Target, 6-carboxy-5,6,7,8-tetrahydropterin synthase from the Terrabacteria group: MSRYRLTVRRHFSAAHHLRNYDGKCAHLHGHNYKIEITVTGDELDDCGMLMDFGQLKQICDQVLDQYDHAYLNDLPEFVNINATSENIAACIFRQIACALPDDGVHLDQVKLYETDDSAVTYRED

Starting nanobody: DVQLQESGGGLVQAGGSLRLSCAASGSTSKIYTMGWWRQAPGKEREFVARISSDGNTELADSVKGRFTISIDSAENTLALQMNRLKPEDTAVYYCFATAAFYYWGQGTQVTVSS

Modelled complex:
Amino acid sequence: MSRYRLTVRRHFSAAHHLRNYDGKCAHLHGHNYKIEITVTGDELDDCGMLMDFGQLKQICDQVLDQYDHAYLNDLPEFVNINATSENIAACIFRQIACALPDDGVHLDQVKLYETDDSAVTYRED
Amino acid sequence: DVQLQESGGGLVQAGGSLRLSCAASGSTSKIYTMGWWRQAPGKEREFVARISSDGNTELADSVKGRFTISIDSAENTLALQMNRLKPEDTAVYYCFATAAFYYWGQGTQVTVSS
């Protein structure tokens, strides 16, 4: 397992509704999502960092900007599946993993808070 | 970044066929989904078809049995074969790809006359 794990916290606001669902979430509504993004690795750079936190935040923000102030049902990934917190977390994970530089730093997990009391953690092996 | 270029649109009679192509260039090795959306005048953009890197395909109900999506992985070229075209298939067809971001082509016009 990797020696270091770095976590940054971000947020974004988005709207959605759930299709084929009988609760309040079947109507258009919004959330202020909080998200923790964790990367891992073993090798520090010449400055003693696994990765600059500013750089990591910038990469995350570039991906999250696509979700922020968006109607999630209109995003390509959510045409045929509901924009549940589980599916949102998985989509964000894959996009951030694609955006990370190829230099020994790997995306470990994404933890998405729908509210302060409810979160989904998504990982891939 | 990824650039997408559509081709193959045009005017065709109802019942006819067209084949759309979309060439992907740039940082294409990280693309995990490609597909097609369309937009008719005065309507919202709608999903047509997609194909994932594992070869799984998905088509909108309105085009199942008439349209086929495929990819030439050697050329990074996406194709949409459209058979038995109807006037309601008239739209601008947009290629899309998903990697770190969602990427869209400029669109190609398909017009089906009766």
């Amino acid at each position: 397992m990797s020696r270091y794990r770095l976590t940054v916290r971000r947020h974004f606001s988005a709207a959605h509704h759930l299709r084929n669902y009988d609760g309040k979430c079947a109507h258009l509504h919004g959330h202020n999502y909080k998200i923790e993004i964790t990367v891992t690795g073993d090798e520090l750079d010449d400055c003693g960092m696994l990765m600059d936190f500013g750089q990591l935040k910038q990469i995350c923000d570039q991906v999250l900007d696509q979700y922020d102030h968006a109607y999630l049902n209109d995003l390509p990934e959510f045409v045929n599946i509901n924009a549940t917190s589980e599916n949102i977390a998985a989509c964000i994970f894959r996009q951030i993993a694609c955006a990370l530089p190829d230099d020994g730093v790997h995306l470990d997990q994404v933890k998405l808070y729908e509210t302060d009391d409810s979160a989904v953690t998504y990982r891939e092996d | 970044d990824v650039q997408l270029q559509e081709s193959g649109g045009g005017l065709v009679q109802a019942g006819g066929s067209l084949r759309l192509s979309c060439a992907a260039s740039g940082s294409t090795s990280k693309i995990y989904t490609m597909g097609w959306w369309r937009q008719a005048p005065g309507k919202e953009r709608e999903f047509v078809a997609r194909i994932s890197s594992d070869g799984n395909t998905e088509l909108a109900d309105s085009v199942k049995g008439r349209f086929t999506i495929s990819i030439d992985s050697a050329e990074n070229t996406l194709a949409l074969q459209m058979n038995r075209l109807k006037p309601e298939d008239t739209a601008v067809y947009y290629c899309f790809a998903t990697a770190a971001f969602y990427y869209w082509g400029q669109g190609t016009q398909v017009t089906v006359s009766s």

The site comprised helical target residues, including Q62, Q66, R94, Q95, C98 and A99, and a loop containing P76, E77, V79 and N80. The nanobody's CDR1 and CDR3 met the helices, while its CDR2, framework and parts of CDR3 lay against the loop. Residues are numbered sequentially along each chain, without an antibody numbering scheme. All structures and binding effects were computed, and none was measured. Each mutant was built from and compared with the running best, initially the starting nanobody.

The first mutant combined Y32Q, R50L and Y102I. Binder Y32 in CDR1 had packed on target R94 and C98, and R50 in CDR2 had hydrogen-bonded to the backbone of target P76. In CDR3, Y102 had rested on target Q66, P76 and E77, with a backbone hydrogen bond to Q66. The mutant was a far poorer predicted binder and could not be placed reliably on the target. Losing two aromatic rings and a hydrogen-bond donor may have weakened several parts of the interface at once.

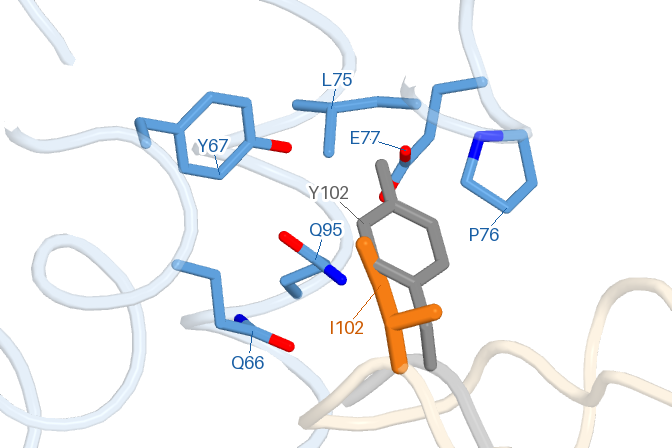
Y102I near target Q66, P76 and E77, with the old side chain gray, the new one orange and target residues blue. Dashes in these pictures mark polar contacts in a single prediction; a bond that most other predictions lack is treated as absent in the text.

The second mutant carried K30L and F101H. Binder K30 in CDR1 had formed a salt bridge with target D102, packed on C98 and hydrogen-bonded to its backbone, while F101 in CDR3 had lain against target Q62 and Q66. The pair was predicted to impair binding severely, leaving the binding mode uncertain. Leucine cannot make lysine's polar interactions, and histidine offers a smaller, more polar ring, so either could have contributed.

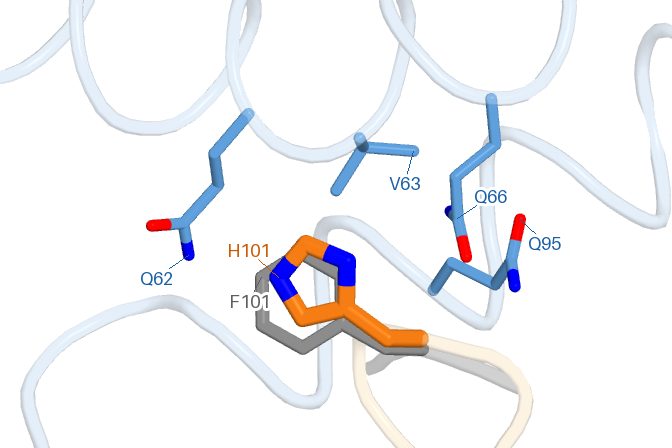
F101H beside target Q62, V63, Q66 and Q95.

Next came A100L and F101R. Binder A100 in CDR3 had packed on target C98 and A99, its backbone hydrogen-bonding to Q66 and Q95, and F101 had covered target Q62 and Q66. This mutant underperformed greatly in silico, with no dependable model of the complex. Leucine may have fitted poorly, or charged arginine may have been a weak substitute for the flat phenyl ring.

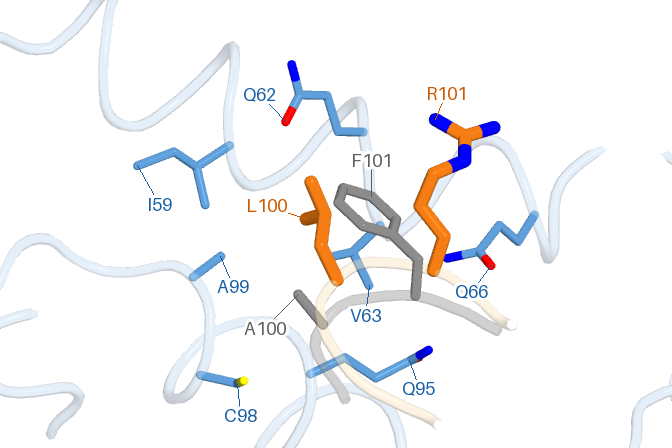
A100L and F101R among target Q62, Q66, Q95, C98 and A99.

E58K was then paired with Y102M. Binder E58 in CDR2 had packed on and hydrogen-bonded to target N80, and Y102 had spanned target Q66, P76 and E77. Predicted binding was much poorer, and the nanobody's position was unresolved. The charge reversal could have disturbed the N80 contact, while flexible methionine lacked tyrosine's broad packing face.

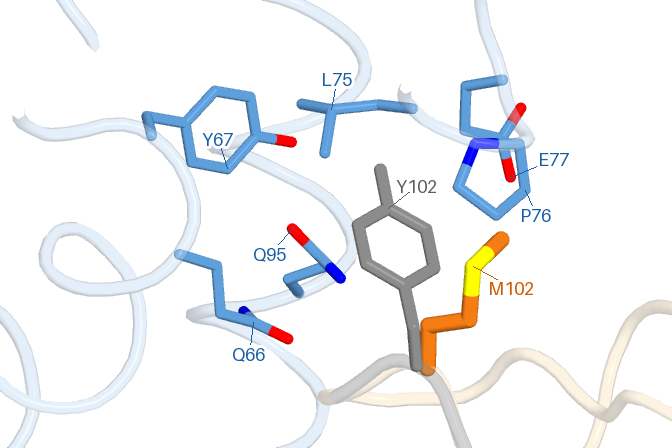
Y102M laid onto the earlier design's pose, near target Q66, P76 and E77.

The fifth mutant joined A99R to Y102I. Binder A99 in CDR3 had only grazed target Q95 and C98, whereas Y102 had packed on target Q66, P76 and E77. The mutations were predicted to impair binding greatly, and no trustworthy arrangement emerged. Arginine may have crowded the loop, although removal of the tyrosine was an equally plausible cause.

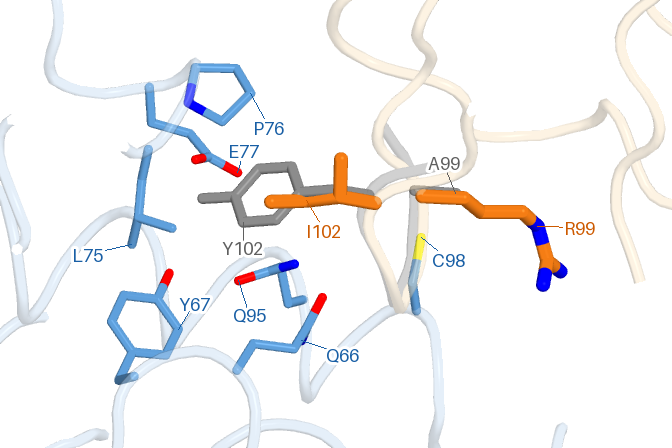
A99R and Y102I with target Q66, P76, E77, Q95 and C98.

F101Y and Y102R changed the neighboring CDR3 rings, which had packed on target Q62 and Q66 and on target Q66, P76 and E77, respectively. The result was a poorer predicted binder, again without a reliable placement. Since the first mutation only added a hydroxyl, suspicion fell more on replacing Y102 with a flexible cation, but the two effects were not separated.

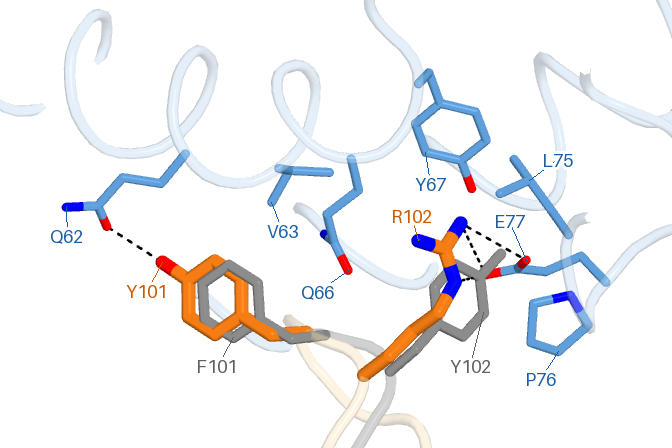
F101Y and Y102R near target Q62, Q66, P76 and E77.

The seventh mutant carried T98I and A99G in CDR3. Binder T98 had brushed target E77 and Q95, and binder A99 had made similarly faint contact with target Q95 and C98. It outperformed the starting nanobody in silico and became the running best. The new I98 packed on target E77, while G99 remained at the margin. Elsewhere, binder Y32 gained a hydrogen bond to target E77 and K30 gained one to the backbone of target L100, although binder A100 lost its backbone bond to Q66. Isoleucine probably supplied more packing surface, and glycine may have let the loop settle differently. Both were carried forward.

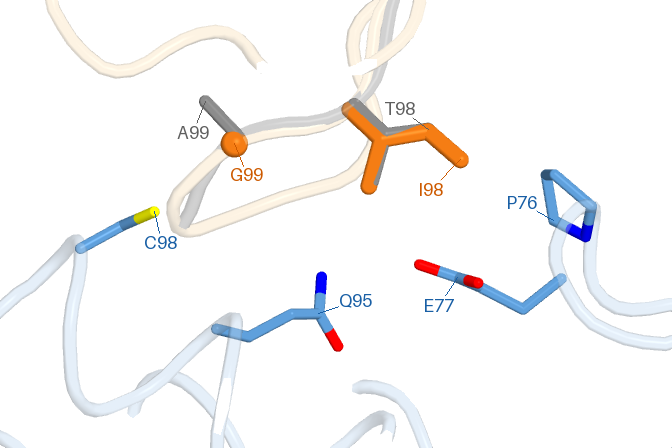
T98I and A99G beside target P76, E77, Q95 and C98.

On this background came Y32M, E58D and A100F. Binder Y32 had packed on target R94 and C98 and hydrogen-bonded to E77, and E58 had engaged target N80. Binder A100 had rested on target C98 and A99, with a backbone bond to Q95. The mutant underperformed by a wide margin in silico, and its binding mode was unclear. Methionine removed both ring and hydroxyl, aspartate shortened the reach toward N80, and phenylalanine may have been too large for its position.

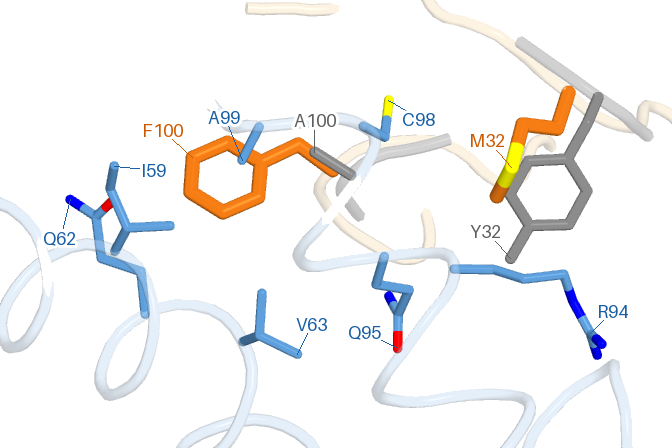
Y32M and A100F near target R94, Q95, C98 and A99.

The ninth mutant combined S52L, I98L and A100S. Binder S52 in CDR2 had made no consistent target contact, I98 had packed on target E77, and A100 had sat against target C98 and A99. It was a much poorer predicted binder and lacked a credible bound structure. Serine may have been too polar for that patch, or leucine's different branching may have upset position 98. The contacts offered no clue about S52L.

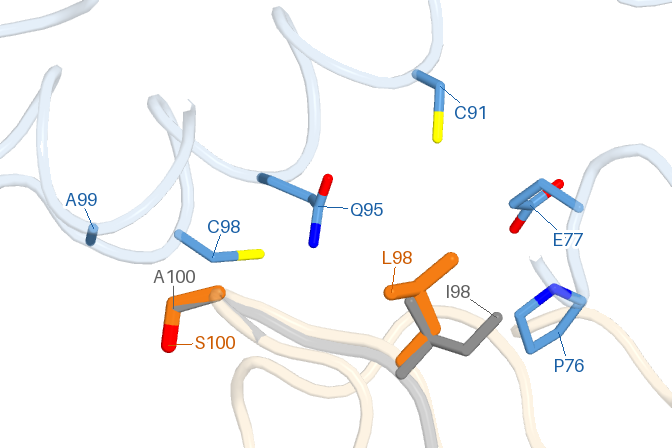
I98L and A100S with target P76, E77, Q95, C98 and A99.

Y32M and A100F were then tested with E58 intact, again replacing the binder tyrosine on target R94, C98 and E77 and the alanine on target C98 and A99. The pair was predicted to impair binding sharply, with no reliable pose. E58D had therefore not been necessary for the earlier loss. A missing ring at 32, an oversized one at 100, or both remained likely explanations.

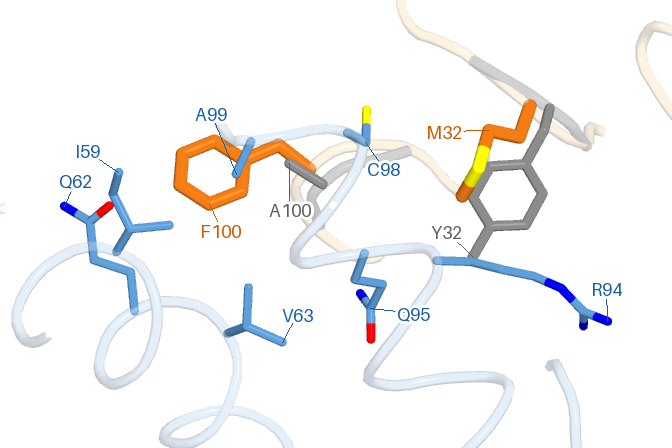
Y32M and A100F against target V63, R94, Q95, C98 and A99.

The eleventh mutant paired E58D with F101L. Binder E58 had hydrogen-bonded to and packed on target N80, and F101 had touched target Q62, V63 and Q66. Predicted binding was essentially unchanged, and the running best was retained. D58 scarcely reached N80, while L101 kept Q62 and Q66 but lost V63. Binder K30 also lost its hydrogen bonds to the target backbone, and A100 its bond to Q95. These contacts were apparently dispensable here, and leucine seemed to preserve enough nonpolar packing.

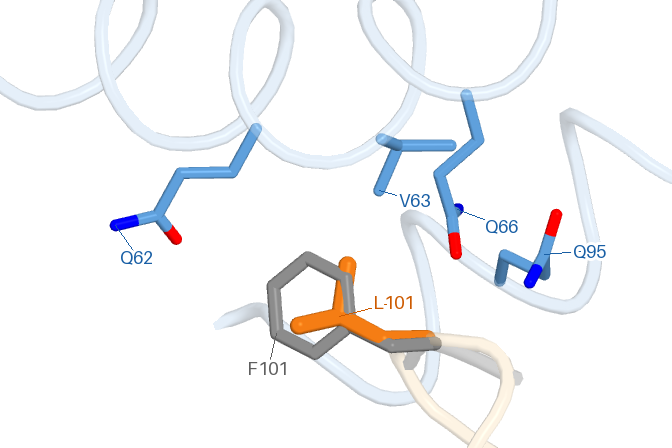
F101L next to target Q62, V63, Q66 and Q95.

F101R and Y102R followed. Binder F101 had packed on target Q62, V63 and Q66, and Y102 on target Q66, L75, P76 and E77. This mutant underperformed badly in silico and could not be positioned with confidence. Adjacent flexible cations were probably poor replacements for the rings, even with the acidic target E77 nearby.

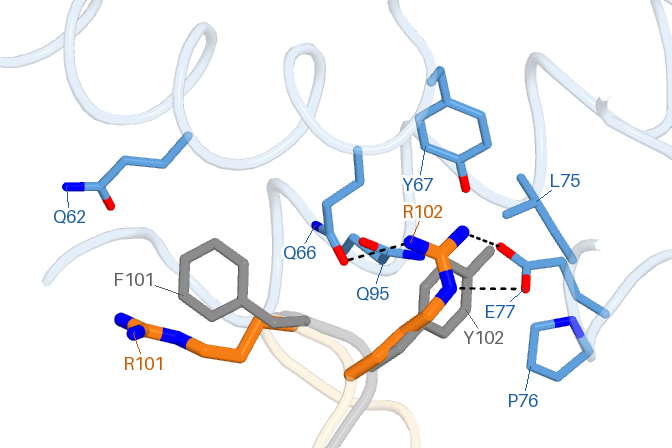
F101R and Y102R near target Q62, Q66, L75, P76 and E77.

The thirteenth mutant carried K30R, Y32W and A100I. Binder K30 had contacted target C98, L100 and D102, Y32 had packed on target R94 and C98 and bonded to E77, and A100 had lain on target C98 and A99. The combination was predicted to improve binding and became the running best, with all three mutations retained. R30 kept only the hydrogen bond to the C98 backbone. W32 gave up the E77 bond but extended its packing to Q95, and I100 kept alanine's contacts while restoring the backbone bond to Q66. Binder framework R45 also engaged target D74, and I98 reached target P76, although E58 stopped packing on N80. Fuller coverage of the helix by the larger ring and branched side chain may have outweighed the lost polar contacts, though no mutation was isolated.

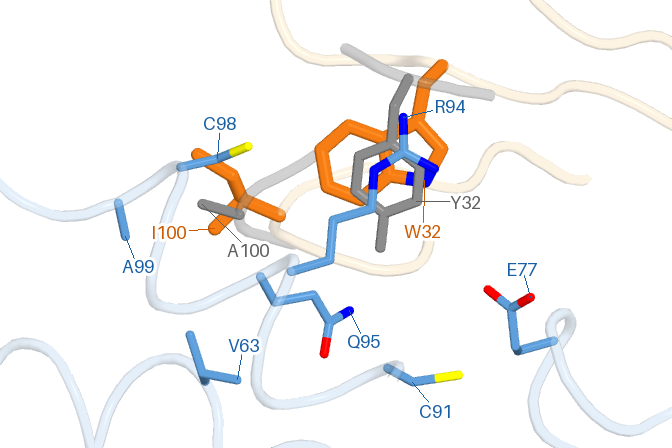
Y32W and A100I among target R94, Q95, C98 and A99.

W32N and F101N were introduced next. Binder W32 had covered target R94, Q95 and C98, and F101 had packed on target Q62 and Q66. The mutant was a far poorer predicted binder, with an indeterminate binding mode. Small, polar asparagines probably could not replace the surface that the rings had laid against the helices.

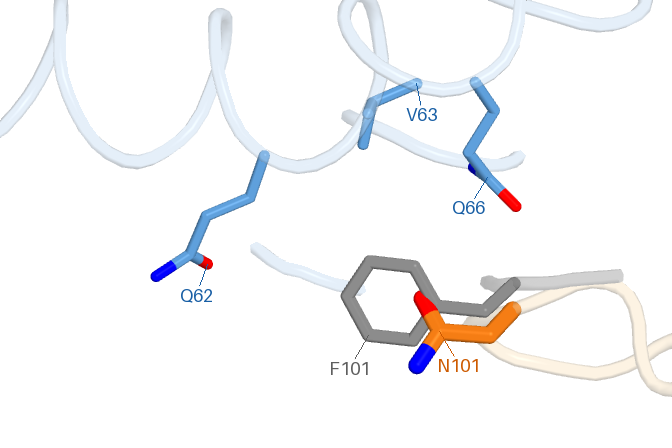
F101N laid onto the earlier design's pose, beside target Q62, V63 and Q66.

Another mutant combined F96M and Y102H. Binder F96 in CDR3 had packed on target P76. Y102 had contacted target Q66, Y67, L75, P76 and E77, hydrogen-bonding to Y67 and, through its backbone, to Q66. The mutations were predicted to impair binding heavily, and the modelled complex was unreliable. Proline packs well against aromatic faces, so removing one ring and shrinking another may have loosened the hold on P76.

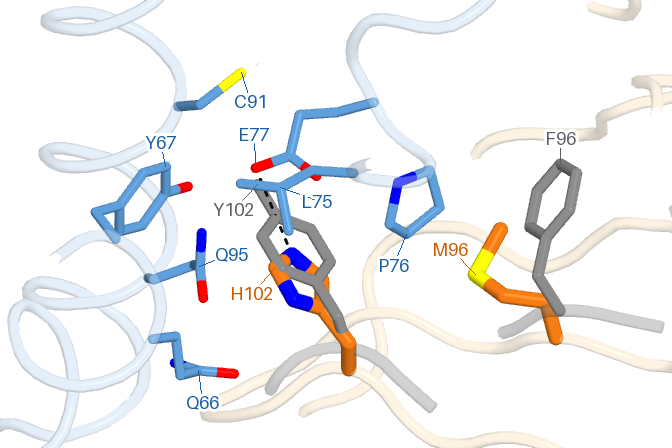
F96M and Y102H around target Q66, Y67, L75, P76 and E77.

The sixteenth mutant carried W32Y and F101L, replacing the binder rings on target R94, Q95 and C98 and on target Q62 and Q66. It greatly underperformed the running best in silico. Y32 retained R94 and C98 but lost Q95, while L101 kept both of its predecessor's partners. Binder G99 and I100 lost backbone bonds to target Q95 and Q66, respectively, and Y102 shifted its packing from Q66 to Q95. Because F101L had been tolerated alongside E58D, losing tryptophan was the likelier cause, although leucine might have behaved differently beside I100.

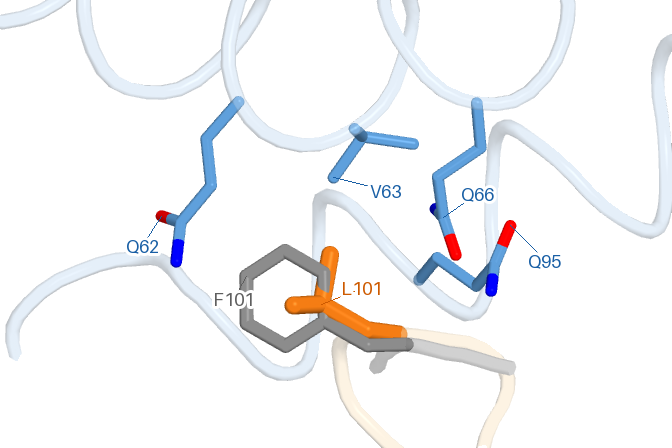
F101L beside target Q62, V63, Q66 and Q95.

The best design overall was the thirteenth mutant, carrying K30R, Y32W, T98I, A99G and A100I. It was a far better predicted binder than the starting nanobody and had a confidently modelled interface.

Final sequence: DVQLQESGGGLVQAGGSLRLSCAASGSTSRIWTMGWWRQAPGKEREFVARISSDGNTELADSVKGRFTISIDSAENTLALQMNRLKPEDTAVYYCFAIGIFYYWGQGTQVTVSS

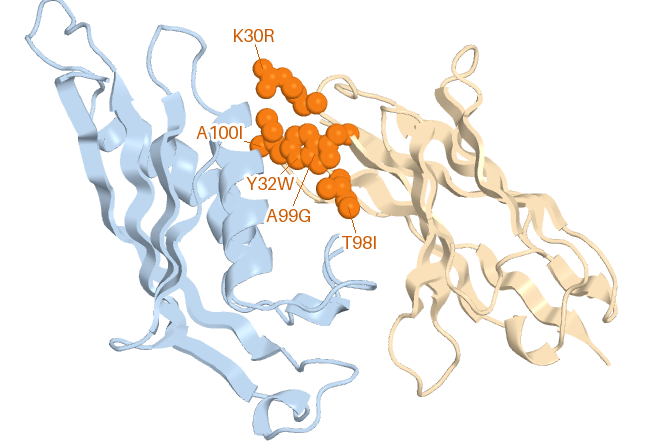
The whole final complex, with the target pale blue, the binder pale orange and side chains that differ from the start shown as orange spheres.

For this target, the predictions favored broad packing supported by CDR3 backbone hydrogen bonds to target Q66 and Q95. On the helices, they preferred tryptophan at binder position 32 over target R94, Q95 and C98, and isoleucine at binder position 100 against target C98 and A99. Position 101 suited a nonpolar side chain on target Q62 and Q66, with phenylalanine the safer choice. Around target P76, they favored binder W37, F96, I98, Y102 and W104, with glycine at binder position 99 and F47 on target V79 and N80. At the rim, binder R45 and R50 formed salt bridges with target D74 and E77, and R30 bonded to the backbone of target C98, while the bond from binder E58 to target N80 seemed less important.

The predictions disfavored every mutant that replaced binder Y102, removed the aromatic ring at 32, put a polar or charged residue at 101, or placed leucine, phenylalanine or serine at 100. Since mutations were always tested in combination, these preferences applied more firmly to the sets than to any single substitution.